Side-chain preferences of a minibinder against a Thiotrichales heme-binding protein

The target is a heme-binding protein from Thiotrichales, and the sequence used may represent one domain of it.

Target sequence: MLLQKSVHLSLAFLCLMPLTASATEVLEERNIGMTLARDLASEAIMACREKGYSVSAVVVDKHGNQRVALRDDFASKFTLQIAEEKANATIMSGLKSGDFRAQRGDIRPELNHVEGILMMVGGLPIISGGSRIGAIGVSGAPGGEKDEACAQVALDKLEDRLGF

The starting design is a 64-residue minibinder: MENLSDEEKEQLAKDFIIALPGSKATPDELVDLFQEYFESFYADQEFTDEDRAVARALAEKYLQ

Predicted structure:
């Protein structure tokens, strides 16, 4: 009985030694799939239609690569370009593009020379399980705040599918 | 080879300007931003004085 207690205490003491973790050589990441991206873009367009606006909605993945691009019937082709660029401002900053614009107005002249990034209101991060899995951008409403509101309605509506 | 027509430049200017927040900028500031955007994306195309005048008229319209 005393010998067993001594062995268990010694083993417990050895188990308190810190474990060294090996570095991960292959990364795994969470990224938005096409079906969720399609439905988010569609819901953003429908939200803007409710307000009488014809917009484009673009969802980019975690790396800013276009996953889905939808242009409503009366939205110009340039609203696709602008919507994607708002989404990529969100990918670059990790922020709503409107917050990025508000917080970093000091670098806006420099970033206006960076192709594919537009510091305008209308881009929102897509968060699932605490990870940013992509971003959505909307353009074509009269004011970027209205574009952002349409995107927010889509995120709110699909909240359960985002794992909230 | 994606040279924009005058009508396409005007539509791009409209879509860019209406995406900007509120009335905090002057028309000239909005047009300066649009010209920088245009020259970044359409580097092979000239942004003329006529293009600037059209964009400025749009900025004045949408800042009211």
């Amino acid at each position: 009985m005393l010998l067993q207690k001594s062995v268990h205490l010694s083993l417990a003491f050895l188990c308190l030694m810190p474990l060294t973790a090996s570095a991960t050589e292959v990364l795994e990441e969470r990224n938005i799939g096409m079906t969720l991206a399609r439905d988010l873009a569609s819901e953003a367009i429908m939200a803007c239609r409710e307000k009488g606006y014809s917009v484009s909605a673009v969802v980019v993945d975690k790396h800013g690569n276009q996953r889905v691009a939808l242009r409503d019937d009366f939205a110009s082709k340039f609203t696709l370009q602008i919507a994607e660029e708002k989404a990529n401002a969100t990918i670059m900053s990790g922020l709503k593009s409107g917050d990025f614009r508000a917080q970093r107005g000091d670098i806006r002249p420099e970033l206006n020379h960076v192709e594919g990034i537009l510091m305008m209101v209308g881009g929102l991060p897509i968060i699932s399980g605490g990870s940013r899995i992509g971003a959505i951008g909307v353009s074509g409403a009269p004011g970027g705040e209205k574009d952002e509101a349409c995107a927010q309605v889509a995120l709110d509506k699909l909240e359960d599918r985002l794992g909230f | 080879m994606e040279n924009l027509s005058d009508e396409e430049k005007e539509q791009l200017a409209k879509d860019f300007i209406i995406a900007l927040p509120g009335s905090k900028a002057t028309p000239d500031e909005l047009v300066d931003l649009f010209q920088e955007y245009f020259e970044s994306f359409y580097a092979d195309q000239e942004f003329t004085d006529e293009d600037r005048a059209v964009a400025r008229a749009l900025a004045e319209k949408y800042l009211q």

The site on the target combines helical and loop surfaces. Its nonpolar side chains include Phe78, Ile82, Leu118 and Met120, and its charged ones include Lys77, Glu85, Lys86, Arg101, Arg108 and Glu115. A loop of small residues runs from Gly140 to Gly143.

All structures and binding effects described here are computed, and none is measured experimentally. Each step makes one or more substitutions in the incumbent, the best design so far, and is judged against it. Substituted residues always belong to the binder, and their contact partners to the target.

1. Pro21 to Ser, in a loop, is paired with Leu33 to Asn, in helix 2. Neither original residue has assignable contacts, because the starting design cannot be placed reliably on the target. Predicted affinity is much higher, and the variant becomes the incumbent. Ser21 grazes Pro142, Gly143 and Glu145, while Asn33 just reaches Arg108. Such faint contacts hardly explain the gain; a freer loop or a more polar neighbour for Arg108 may contribute.

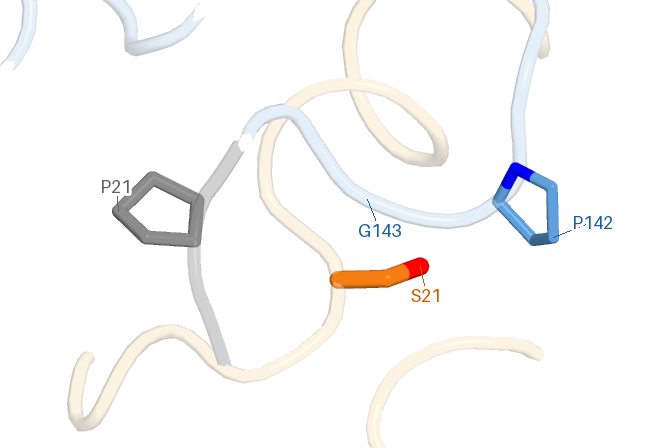
Pro21 to Ser near target Pro142 and Gly143, overlaid on the new pose, with the old side chain gray, the new orange and target residues blue. Here and below, any dashes link polar atoms that lie close in one sampled model; the description keeps to bonds found in a majority of the models.

2. Three substitutions come together: Glu8 to Asp in helix 1, Ser23 to Arg in the loop, and Asn33 to Glu. Glu8 forms a salt bridge with Lys77 and rests against Phe78, whereas Ser23 and Asn33 only brush Arg101 and Arg108, respectively. The result is a predicted gain, and all three are kept. Glu33 bridges to both target arginines, the likeliest cause, though its effect is not isolated. Asp8 preserves the earlier contacts, Arg23 sits near the like charge of Arg101, and binder Ser21 gains a hydrogen bond to the Gly143 backbone.

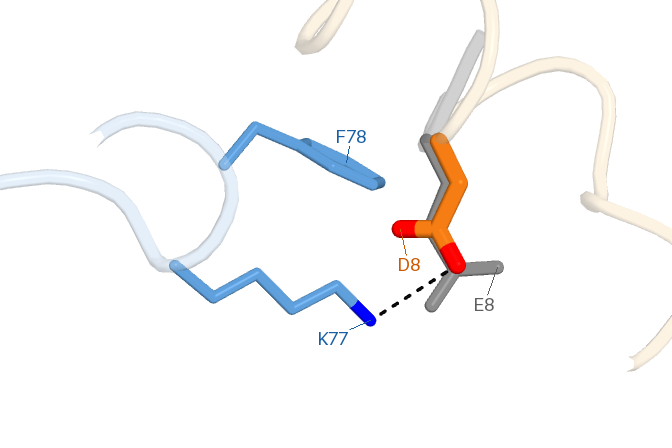
Glu8 to Asp beside target Lys77 and Phe78.

3. Met1 to Gln accompanies Tyr37 to Arg. The terminal Met1 has no lasting contact, while Tyr37, in helix 2, hydrogen-bonds to Gln81 and Glu85 and lies against Glu85 and Leu118. The variant scores far below the incumbent and has no dependable binding geometry. Losing the tyrosine seems the more probable cause.

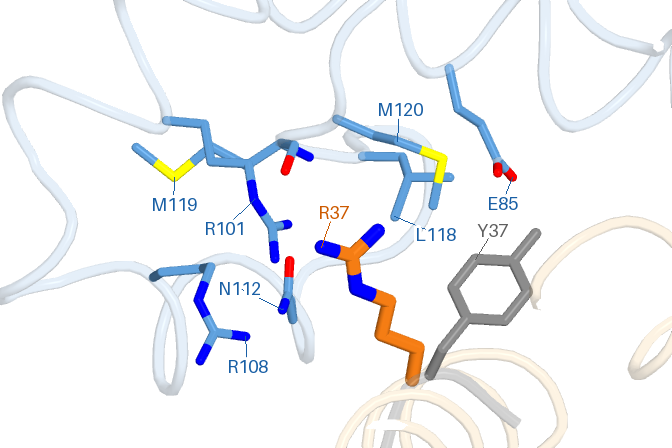
Tyr37 to Arg, overlaid on the earlier pose, with target Glu85, Arg108 and Leu118.

4. Ala19 to Asn is combined with Tyr37 to Leu. Ala19, in helix 1, touches Met120 and shares a backbone hydrogen bond with Gly144; Tyr37 bonds to Gln81 and Glu85. A large predicted loss follows. Asn19 keeps the alanine's contacts and adds hydrogen bonds to Lys86 and Ser139, but Leu37 offers only packing, against Asn112 and Leu118. Contacts also shift elsewhere, with binder Asp15 leaving Thr79. The new bonds may fail to repay those lost with the tyrosine's hydroxyl.

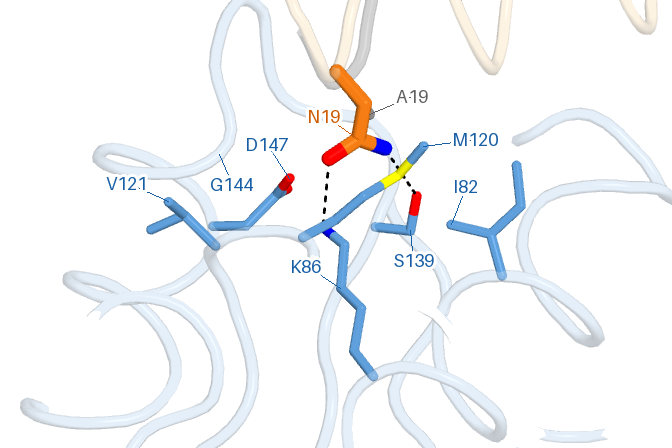
Ala19 to Asn among target Lys86, Met120, Ser139 and Gly144.

5. Tyr37 to Trp, made alone, changes the ring that meets Gln81, Glu85 and Leu118. Predicted affinity is far lower, and the binder can no longer be positioned with confidence. Aromatic character is apparently insufficient: tryptophan is bulkier and lacks the hydroxyl that suits the two polar partners.

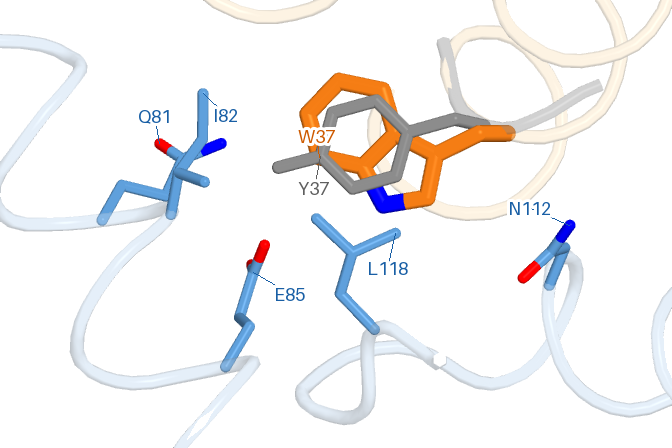
Tyr37 to Trp, overlaid on the earlier pose, with target Gln81, Glu85 and Leu118.

6. This step changes Asp15 to Glu, Phe16 to Val and Phe41 to Ala. In helix 1, Asp15 hydrogen-bonds to Ser76 and contacts Phe78 and Thr79, while Phe16 covers Leu118 and Met120. Phe41, in helix 2, lies against Gln81, Glu85 and Glu115. The combination is predicted to diminish binding greatly, leaving no well-defined complex. Removing two rings and lengthening the acid could each contribute.

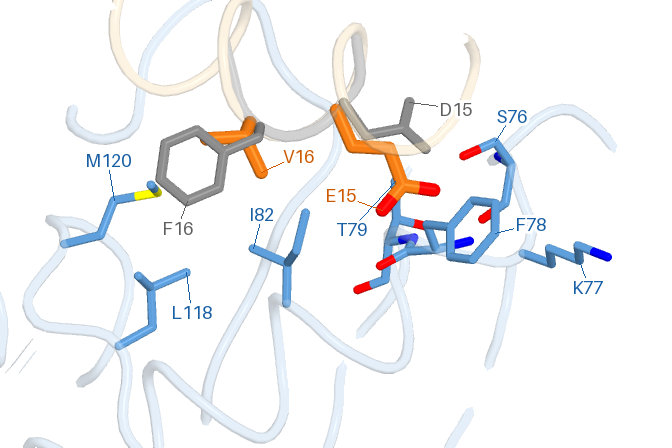
Asp15 to Glu and Phe16 to Val, overlaid on the earlier pose, with target Ser76, Phe78, Leu118 and Met120.

7. Asp15 to Thr, Glu33 to Gln and Tyr37 to Asp alter the partners of Ser76, of Arg101 and Arg108, and of Gln81 and Glu85, respectively. The predicted loss is large, and the binder's placement becomes uncertain. Glutamine cannot form salt bridges, and Asp37 might repel Glu85, but the three effects cannot be separated.

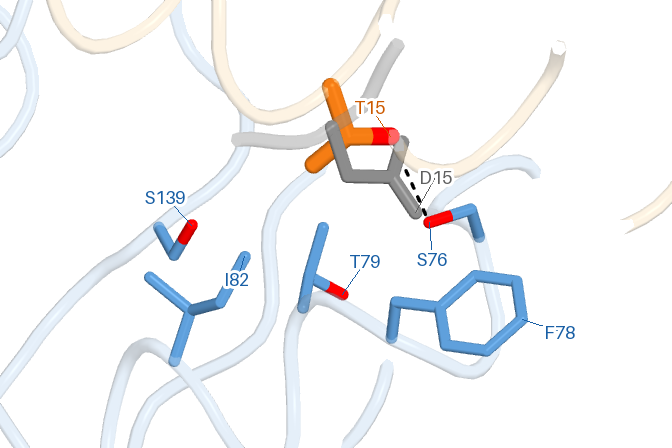
Asp15 to Thr with target Ser76, Phe78 and Thr79.

8. Asp15 to Gln is the sole substitution, at the residue that bonds to Ser76 and sits against Phe78 and Thr79. It scores far below the incumbent, with no reliable docking arrangement. A short carboxylate probably fits the start of this target helix in a way that a longer, neutral amide cannot.

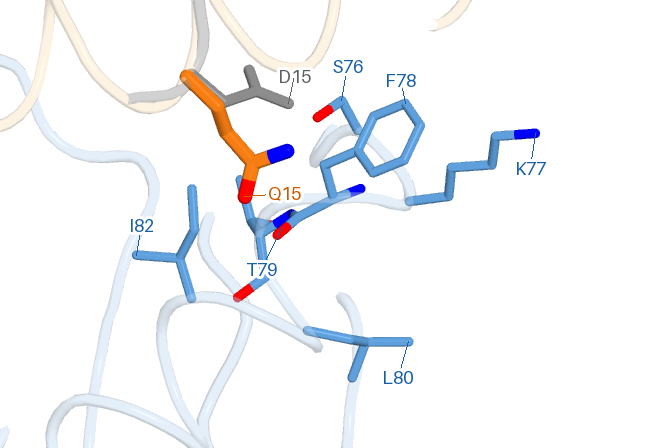
Asp15 to Gln, overlaid on the earlier pose, with target Ser76, Phe78 and Thr79.

9. Helix 1 receives Leu12 to Tyr, Phe16 to Ile and Ala19 to Tyr. Leu12 leans on Phe78, Phe16 on Leu118 and Met120, and Ala19 on Met120. Predicted affinity is much lower, and no trustworthy complex emerges. Crowding by a tyrosine where alanine closely approaches the target is plausible, although either companion substitution could also be responsible.

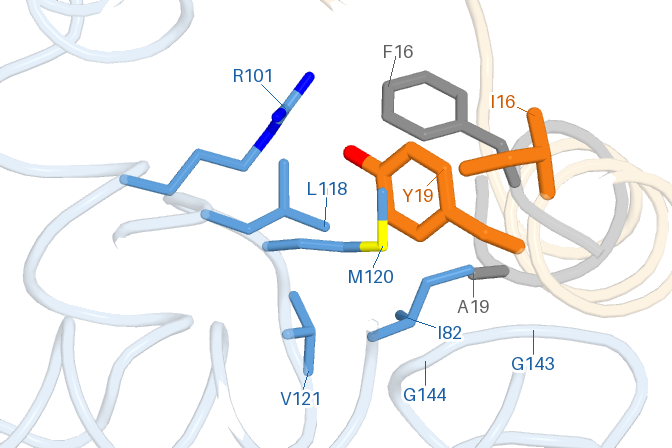
Ala19 to Tyr and Phe16 to Ile, overlaid on the earlier pose, with target Leu118, Met120 and Gly144.

10. Phe41 to Lys replaces the ring lying against Gln81, Glu85 and Glu115. The substitution is predicted to boost binding and is carried forward. Lys41 makes only glancing contact with Glu85, Glu115 and Gly116, and binder Ser40 now rests against Asn112. A flexible, positive side chain presumably suits this acidic patch better than a hydrophobic ring, even though no salt bridge appears.

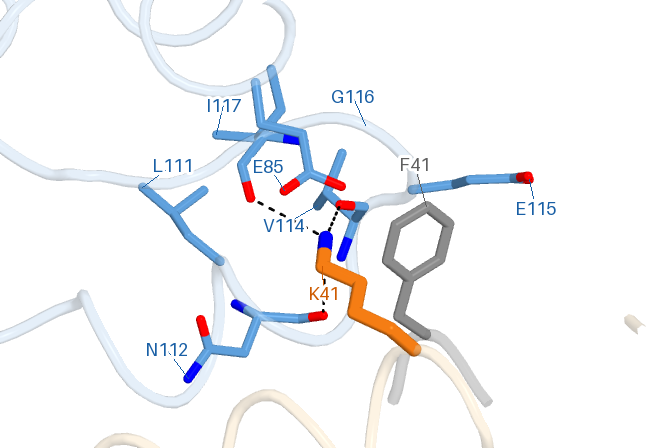
Phe41 to Lys near target Glu85, Glu115 and Gly116.

11. Asp8 to Glu, Ala19 to Glu and Glu33 to Ile are made together. Asp8 pairs with Lys77, Ala19 meets Met120 and Gly144, and Glu33 pairs with Arg101 and Arg108. The outcome is a large predicted loss. Glu8 retains the aspartate's contacts. Glu19 adds a salt bridge to Lys86 and hydrogen bonds to Ser139 and the Gly140 backbone, but approaches the negative Asp147. Ile33 still touches Arg108 but forms neither salt bridge. The lost bridges, perhaps with repulsion from Asp147, appear to outweigh the added contacts.

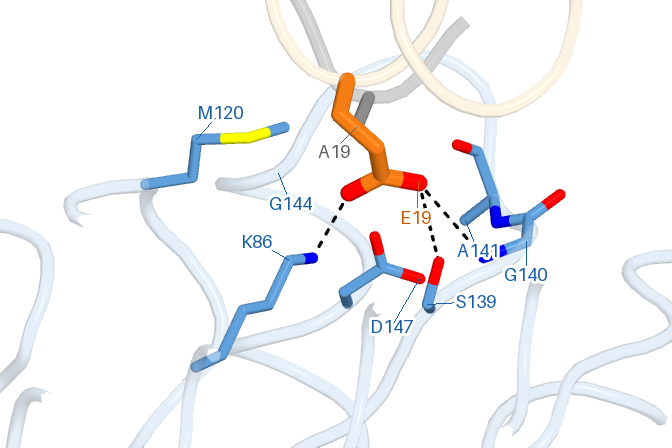
Ala19 to Glu among target Lys86, Ser139, Gly140 and Asp147.

12. Phe16 to Tyr adds a hydroxyl to the ring covering Leu118 and Met120. Predicted affinity is essentially unchanged, so the incumbent keeps phenylalanine. Tyr16 covers the same two residues, and binder Ile18 picks up a contact with Pro142. The shared ring probably does the work, with the hydroxyl merely tolerated.

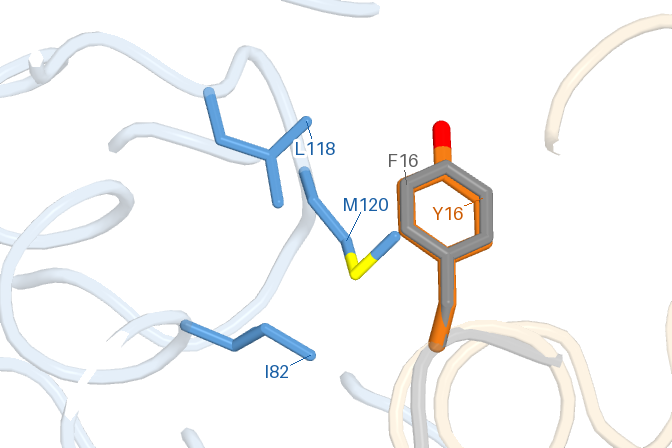
Phe16 to Tyr with target Ile82, Leu118 and Met120.

13. Leu4 to Phe, Leu20 to Arg and Lys41 to Ile form one variant. Leu4, in a loop, skims Phe78; Leu20, in helix 1, presses on Met120; and Lys41 lightly meets Glu85, Glu115 and Gly116. The variant scores far below the incumbent and lacks a credible bound arrangement. A charge beside nonpolar Met120 and a hydrophobic group beside the glutamates are both possible mismatches.

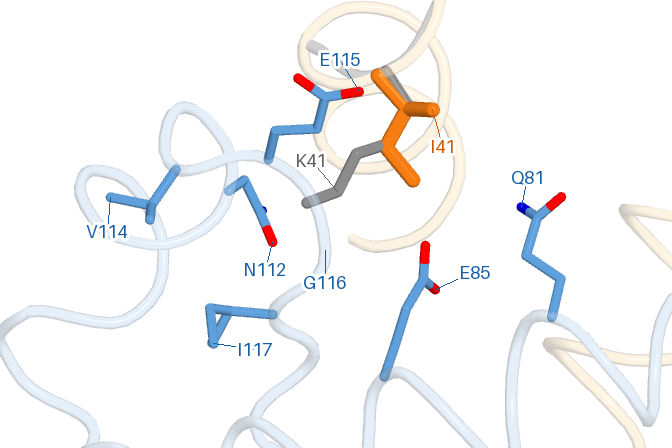
Lys41 to Ile, overlaid on the earlier pose, with target Glu85, Glu115 and Gly116.

14. Glu33 to Asp shortens the acid that pairs with Arg101 and Arg108 and also lies along Arg108. Predicted affinity is lower, and glutamate stays. Asp33 keeps both salt bridges but loses the packing against Arg108, while binder Ser40 gains a hydrogen bond to the Asn112 backbone. Length therefore seems to matter here in addition to charge.

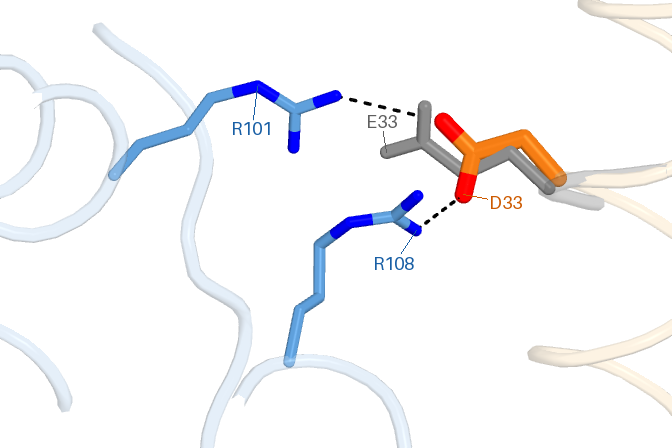
Glu33 to Asp with target Arg101 and Arg108.

15. Leu12 to Lys changes a side chain that rests on Phe78. This is predicted to diminish binding sharply. The binder adopts a different pose, in which Lys12 has no persistent partner. The aromatic surface of Phe78 likely needs a nonpolar neighbour, since burying a charged amine there would cost its interactions with water.

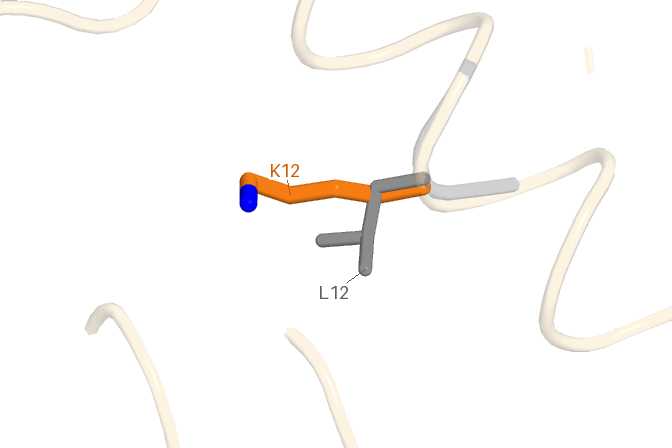
Leu12 to Lys, with the old binder overlaid on the new pose and no target residue near enough to draw.

16. Leu12 to Thr and Phe16 to Thr act on the contact with Phe78 and that with Leu118 and Met120, respectively. The pair brings a large predicted loss, and the binding mode is unresolved. Threonine is smaller, more polar and less favorable in a helix, so it may weaken both the packing and helix 1 itself.

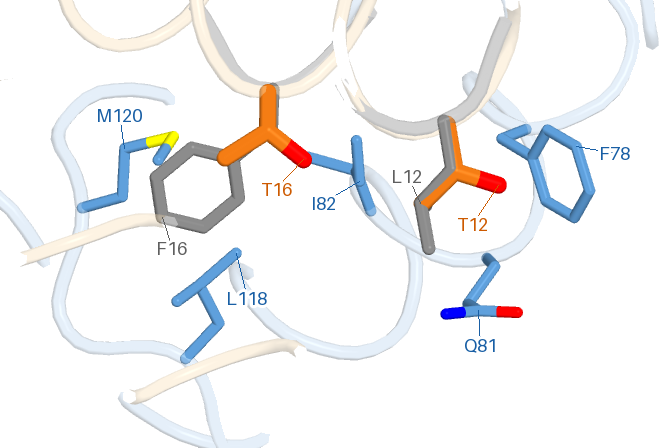
Leu12 to Thr and Phe16 to Thr, overlaid on the earlier pose, with target Phe78, Leu118 and Met120.

17. Tyr37 to Arg is now made alone, replacing the partner of Gln81, Glu85 and Leu118. Predicted affinity is far lower, again without a dependable placement, which suggests that step 3 did not need Met1 to Gln for its loss. Although arginine could in principle pair with Glu85, the site seems to require tyrosine's particular combination of ring and hydroxyl.

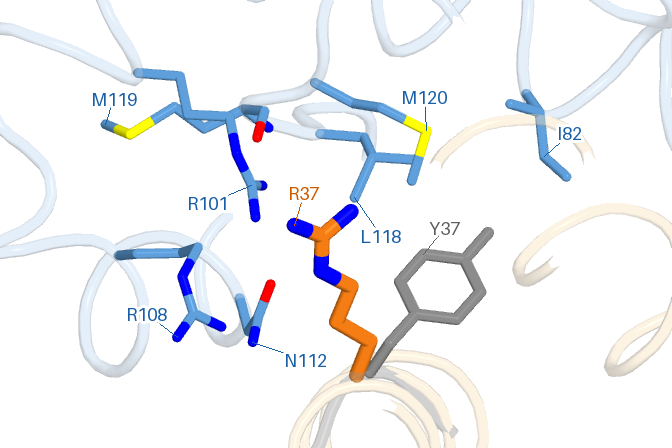
Tyr37 to Arg, overlaid on the earlier pose, with target Arg101, Arg108 and Leu118.

18. Asp8 to Ile, Asp15 to Met and Glu36 to Asn replace three acids. Asp8 pairs with Lys77, Asp15 hydrogen-bonds to Ser76 and the Phe78 backbone, and Glu36, in helix 2, pairs with Arg108. The variant scores far below the incumbent, and its contacts cannot be assigned. Losing several polar anchors is the probable reason, though step 8 suggests that replacing Asp15 might suffice.

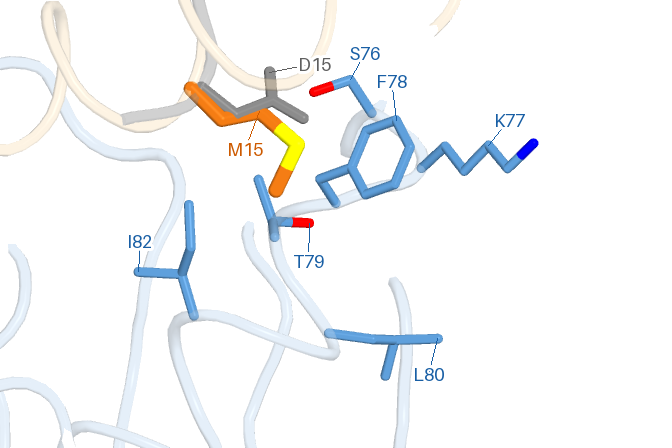
Asp15 to Met, overlaid on the earlier pose, with target Ser76, Lys77 and Phe78.

The best design overall is the incumbent from step 10, which has a confidently modelled interface and much higher predicted affinity than the start. Its net substitutions are Glu8 to Asp, Pro21 to Ser, Ser23 to Arg, Leu33 to Glu and Phe41 to Lys.

Final sequence: MENLSDEDKEQLAKDFIIALSGRKATPDELVDEFQEYFESKYADQEFTDEDRAVARALAEKYLQ

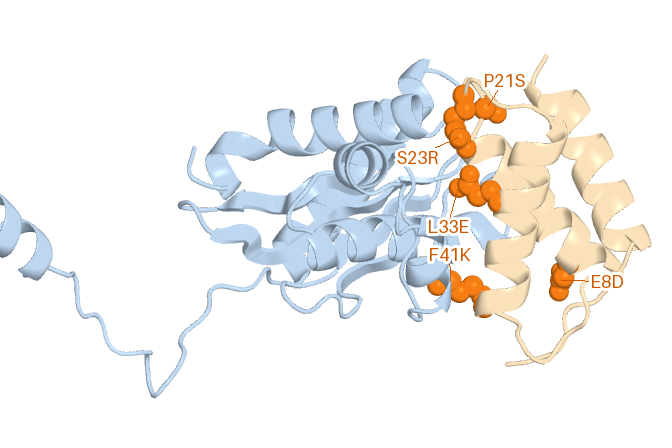
The final complex, with the target pale blue, the binder pale orange and side chains that differ from the start as orange spheres.

Against this target, the predictions favor two helices that combine nonpolar packing with closely fitted polar groups. On helix 1, they favor leucine at position 12 against target Phe78, phenylalanine or tyrosine at 16 over Leu118 and Met120, and aspartate at 15 for Ser76 and the Phe78 backbone. Either acid at position 8 reaches Lys77. Binder Ala19 and Leu20 complete the packing around Met120, although neither is varied alone, and the backbones of Ile18 and Ala19 bond to target Gly143 and Gly144.

On helix 2, the predictions favor tyrosine at 37 for Gln81, Glu85 and Leu118, glutamate at 33 for Arg101 and Arg108, and lysine over phenylalanine at 41 beside the target's glutamates. Binder Glu36 adds a further salt bridge to Arg108, and serine at loop position 21 accompanies a large predicted gain without being isolated. The predictions disfavor replacing Tyr37 or Asp15, shortening Glu33, and placing charged or small polar side chains at the nonpolar positions of helix 1. In the combinations tried, extra polar contacts at position 19 do not make up for giving up Tyr37 or Glu33.